Researcher: The target is glycerol-3-phosphate dehydrogenase from Pseudomonadota: MQLGGAVKNVIAIGAGMSDGIGFGANARTALITRGLTEMSRLGAALGADPATFMGMAGLGDLVLTCTDNQSRNRRFGMMLGQGMDVKGAQDKIGQVVEGYRNTKEVRELAHRFGVEMPITEEIYQVLYCGKNAREAALTLLGRARKEELSRH

The starting minibinder is: SKERMERKKRAVLQLAKNYAILIAEADISDEKKRKKMISRVKKANPEELLELLKELLEYVKKYSGHKEDQELLRVLIFVTKELIAS

Modeller: Every structure and binding effect here, however plausible, is computed rather than measured.

Researcher: The first round changes binder leucine 15 to aspartate. Is affinity likely to rise or fall?

Modeller: Likely to fall. Leu15, on helix 1, nestles against target Thr29, Ile32 and Val63. With aspartate, no reliable binding arrangement emerges, probably because a largely nonpolar patch accommodates charge poorly.

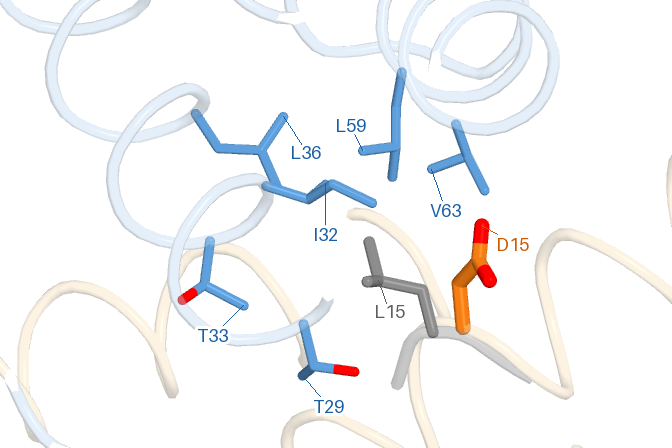
Leucine 15 to aspartate, overlaid on the earlier pose near target Thr29, Ile32 and Val63, with the old side chain gray, the new orange and target residues blue. Each close-up shows one of several predicted models, with close polar atoms joined by dashes; only those that persist from model to model count as bonds in the text.

Researcher: Does changing glutamate 68 to glutamine outperform the working design?

Modeller: No, they are predicted to perform alike. On helix 4, Glu68 forms a salt bridge with target Arg34, which neutral glutamine only grazes. A new bridge from binder Arg7 to the target's Asp68 may compensate.

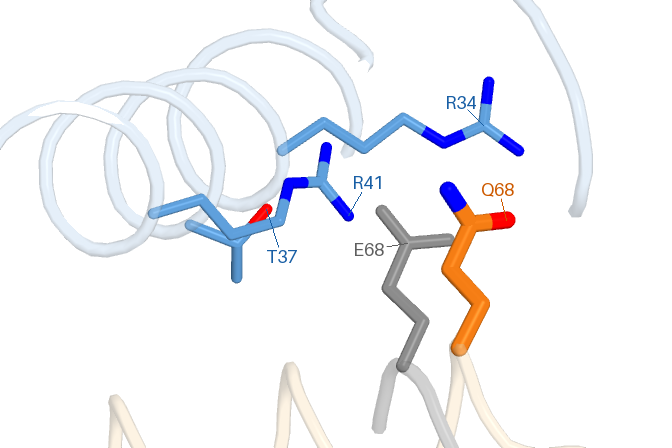
Glutamate 68 to glutamine, with target Arg34, Thr37 and Arg41.

Researcher: Can leucine 15 to alanine be considered beneficial?

Modeller: No, it is predicted to be detrimental. The binder again has no dependable placement. Alanine adds no charge, so losing leucine's nonpolar bulk seems harmful in itself.

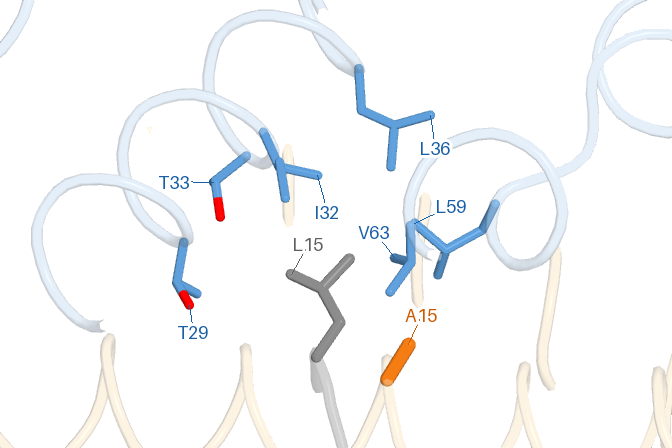
Leucine 15 to alanine, with target Thr29, Ile32 and Val63.

Researcher: Would a variant changing methionine 5 to arginine outcompete the working design?

Modeller: Plausibly not; they are modelled as evenly matched. Met5, on helix 1, only brushes target Met56, and arginine finds no lasting partner. Binder Lys9 picks up Met56 and binder Phe78 reaches target Pro50, without evident benefit.

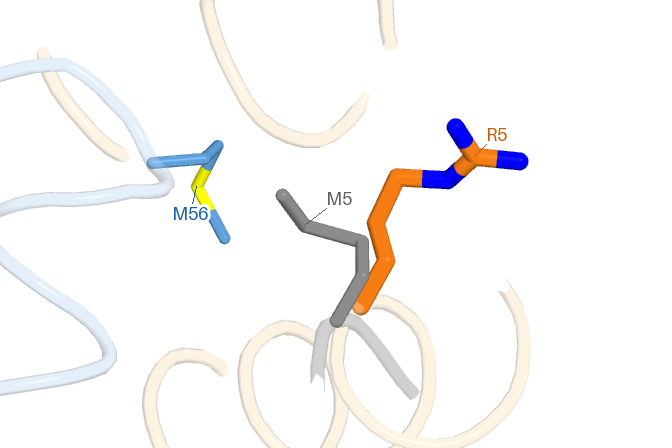
Methionine 5 to arginine, with target Met56.

Researcher: Is phenylalanine 78 to valine likely to gain or lose affinity?

Modeller: Likely neither; predicted affinity holds. Phe78, on helix 4, rests against target Ala51. The shorter valine loses that contact, and binder Leu83 leaves target Met56, suggesting that both contacts are dispensable.

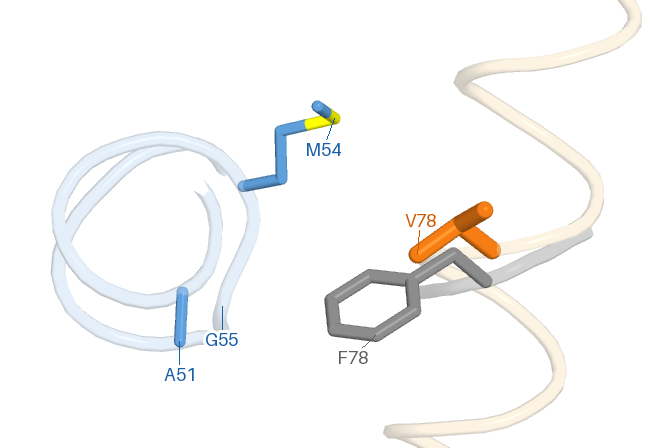
Phenylalanine 78 to valine, with target Ala51, Met54 and Gly55.

Researcher: Does leucine 15 to tryptophan outperform the working design?

Modeller: No, their computed binding is similar. Tryptophan keeps leucine's partners, reaches target Thr33, Leu36 and Leu59, and hydrogen-bonds to Thr33. However, binder Ala11 loses target Val63. The cost of accommodating the large ring may cancel its added contacts.

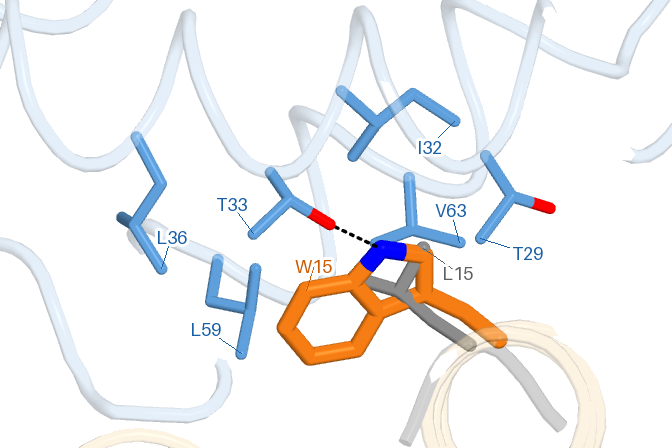
Leucine 15 to tryptophan, with target Thr33, Leu36, Leu59 and Val63.

Researcher: Can leucine 22 to tyrosine be regarded as helpful?

Modeller: No, it is predicted to be inconsequential. Leu22, on helix 1, skims target Thr29, Ala30 and Arg143. Tyrosine lies against target Arg145, which also gains salt bridges to binder Asp27 and Asp69. That arginine sits in a loop, where mobility may limit their value.

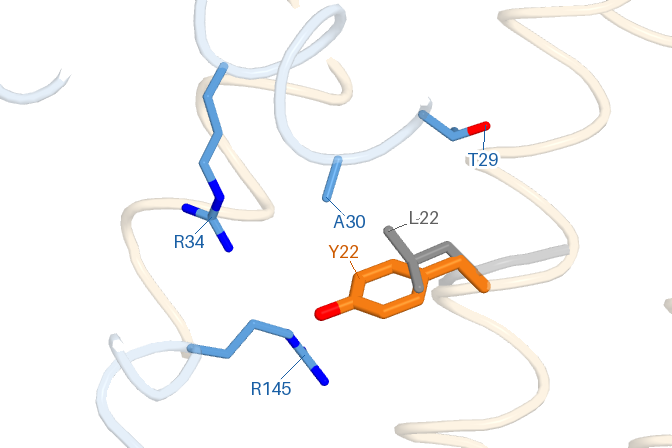
Leucine 22 to tyrosine, with target Thr29, Ala30 and Arg145.

Researcher: Would glutamate 82 to isoleucine outcompete the working design, still the starting sequence?

Modeller: Yes, by a large predicted margin. Glu82, on helix 4, has no stable partner, whereas isoleucine settles against target Met56, as does binder Lys9. A branched hydrocarbon probably covers this greasy methionine far better than a carboxylate, which prefers water. Ile82 enters the working design.

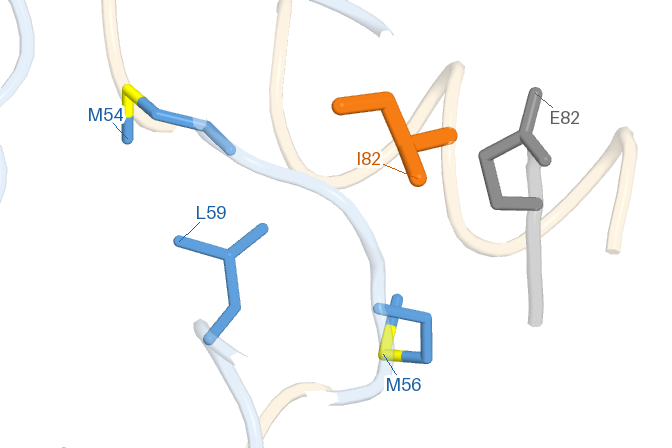
Glutamate 82 to isoleucine, with target Met54, Met56 and Leu59.

Researcher: Is glutamate 68 to aspartate likely to raise or lower affinity?

Modeller: It is predicted to raise it. In the working design, Glu68 bridges to target Arg34 and Arg143. Aspartate keeps only Arg34, while binder Ile82 gains target Met54. The shorter acid may hold its bridge with less loss of freedom, or let helix 4 seat better. Asp68 is carried forward.

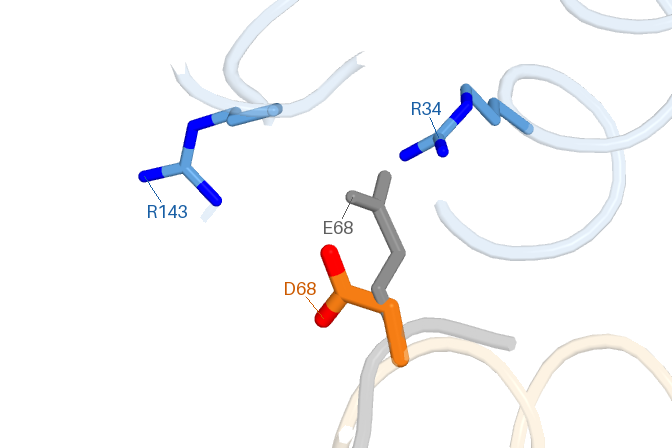
Glutamate 68 to aspartate, with target Arg34 and Arg143.

Researcher: Does leucine 15 to phenylalanine outperform that design?

Modeller: No, it is expected to underperform. The ring keeps leucine's partners, but the binder shifts: its Ala11, Val12 and Tyr19 lose target Val63, Leu59 and Ala30, respectively. Despite some new contacts, binder Arg4 also approaches the like-charged target Lys8. Since tryptophan is tolerated, shape seems a likelier problem than size.

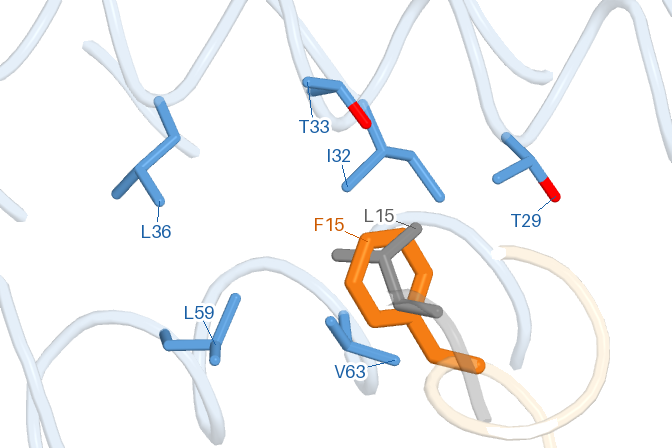
Leucine 15 to phenylalanine, with target Thr29, Ile32 and Val63.

Researcher: Can lysine 8 to asparagine be considered beneficial?

Modeller: No, it is predicted to be severely detrimental. Both side chains, on helix 1, meet target Gly60. Elsewhere, binder Leu22 trades target Glu147 for Thr29, and binder Ile82 loses target Gly55. These differences hardly explain such a drop, though removing positive charge near target Asp61 may contribute.

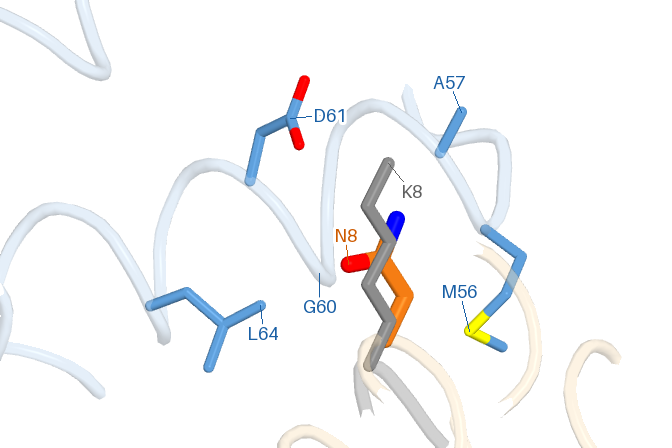
Lysine 8 to asparagine, with target Gly60 and Asp61.

Researcher: Would leucine 72 to alanine outcompete the working design?

Modeller: Yes, the predictions suggest it would. Leu72, on helix 4, presses against target Thr33, Arg34 and Thr37; alanine just grazes the threonines. Binder Asp69 gains a bridge to Arg34 and binder Glu71 leans on target Arg41, although some contacts go, including binder Tyr19's hydrogen bond to target Glu148. Leucine may crowd this polar patch. Ala72 is kept.

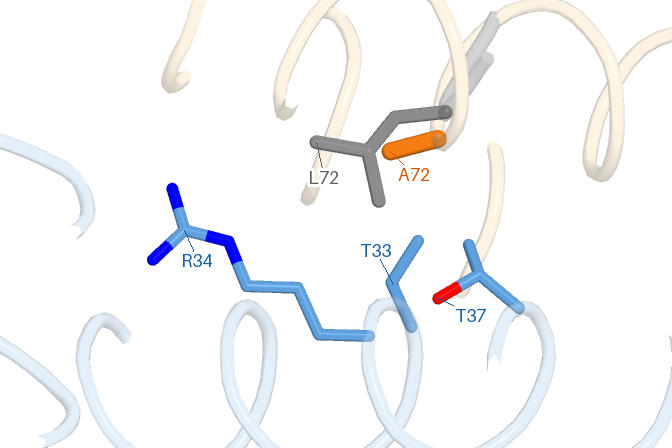
Leucine 72 to alanine, with target Thr33, Arg34 and Thr37.

Researcher: Is valine 79 to isoleucine likely to gain or lose affinity?

Modeller: Neither; computed affinity holds, so valine stays. Val79, on helix 4, touches target Leu59. Isoleucine's extra carbon also reaches target Met54, apparently fitting without adding much.

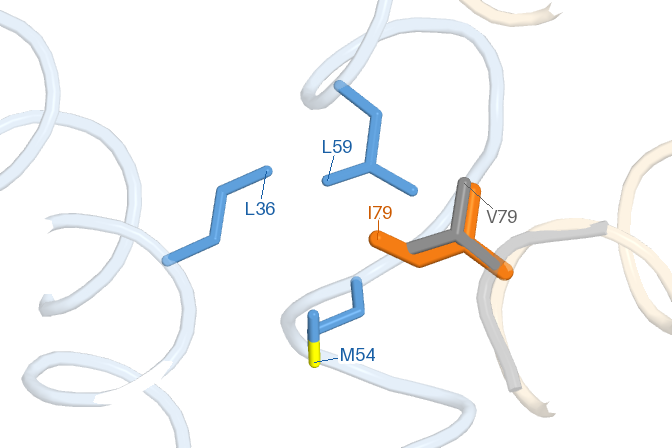
Valine 79 to isoleucine, with target Met54 and Leu59.

Researcher: Does alanine 72 to asparagine outperform the working design?

Modeller: Yes, it is modelled to bind better. Where alanine scarcely reaches, asparagine sits against target Thr33 and hydrogen-bonds to Thr37. The contacts that binder Asp69 and Glu71 gained with alanine disappear, but an amide matched to a threonine hydroxyl plausibly outweighs them. Asn72 joins the working design.

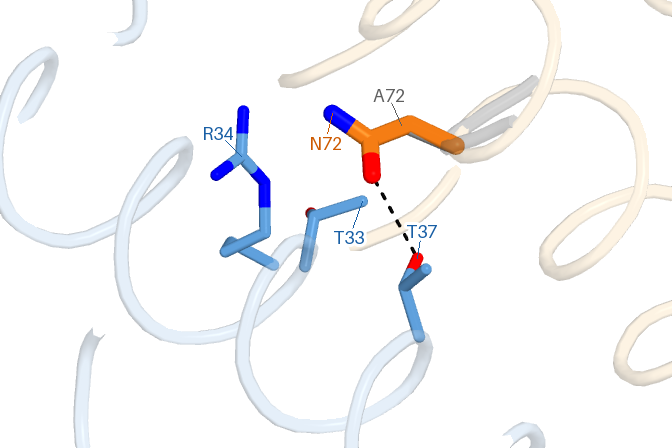
Alanine 72 to asparagine, with target Thr33, Arg34 and Thr37.

Researcher: Can alanine 26 to leucine be regarded as helpful?

Modeller: No, its predicted effect is negligible, so alanine stays. Ala26, on helix 1, brushes target Arg145. Leucine lies against target Arg143 while binder Leu22 loses target Thr29, perhaps an even trade.

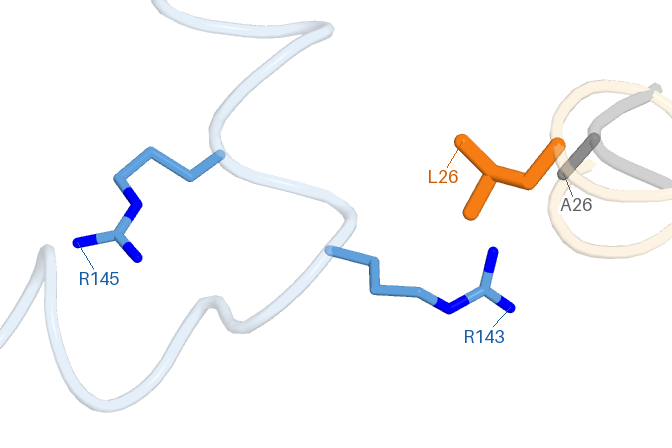
Alanine 26 to leucine, with target Arg143 and Arg145.

Researcher: Would asparagine 18 to tryptophan outcompete the working design?

Modeller: No, it is expected to lose by a wide margin. Both side chains, on helix 1, meet target Thr29, so the contacts leave this unexplained. The bulky ring finds no additional partner and may suit the spot less than a small amide.

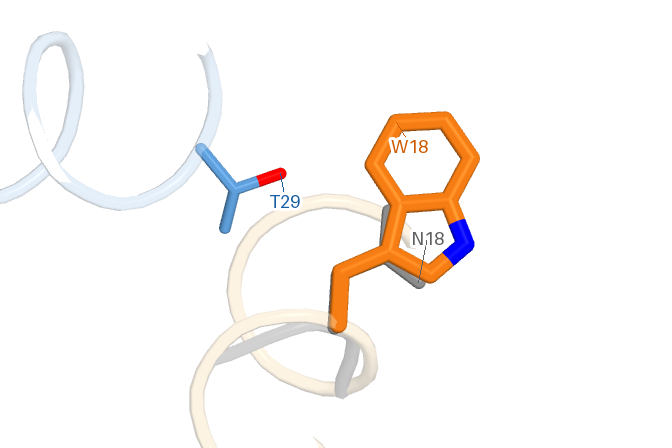
Asparagine 18 to tryptophan, with target Thr29.

Researcher: Which design is best overall?

Modeller: The one combining glutamate 82 to isoleucine, glutamate 68 to aspartate and leucine 72 to asparagine, reached through alanine. It is predicted to bind far better than the start, with a confidently modelled interface.

Its sequence is: SKERMERKKRAVLQLAKNYAILIAEADISDEKKRKKMISRVKKANPEELLELLKELLEYVKKYSGHKDDQENLRVLIFVTKILIAS

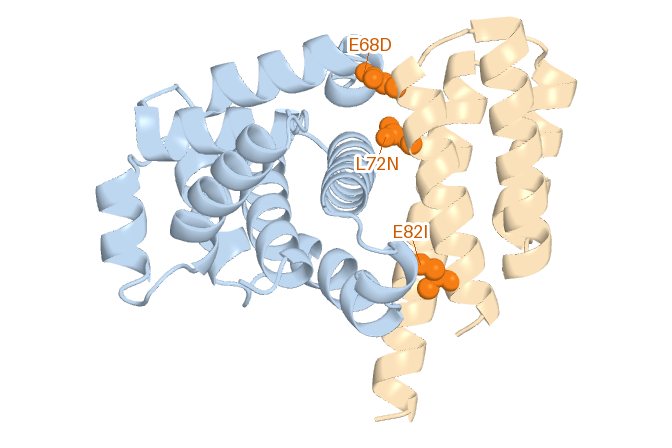
The whole final complex, with the target pale blue, the binder pale orange and side chains that differ from the start as orange spheres.

Researcher: What does this target want from a binder?

Modeller: The predictions favor a nonpolar core supplied by helices 1 and 4. Binder Ala11, Val12, Leu15 and Val79 together cover target Ile32, Leu59, Val63 and Leu64, while hydrophobic Ile82 meets target Met56. Around that core, they favor matched polar groups: a short acid at binder position 68 for target Arg34, a small amide at 72 for target Thr37, lysine at 8 near target Asp61, and asparagine at 18 beside target Thr29.

On the binder, they disfavor aspartate, alanine or phenylalanine at 15, asparagine at 8, tryptophan at 18, leucine at 72 and glutamate at 82. Extra contacts from larger side chains at 15, 22, 26 or 79 bring no predicted gain, so matching the local shape and polarity appears to matter more than touching more of the target.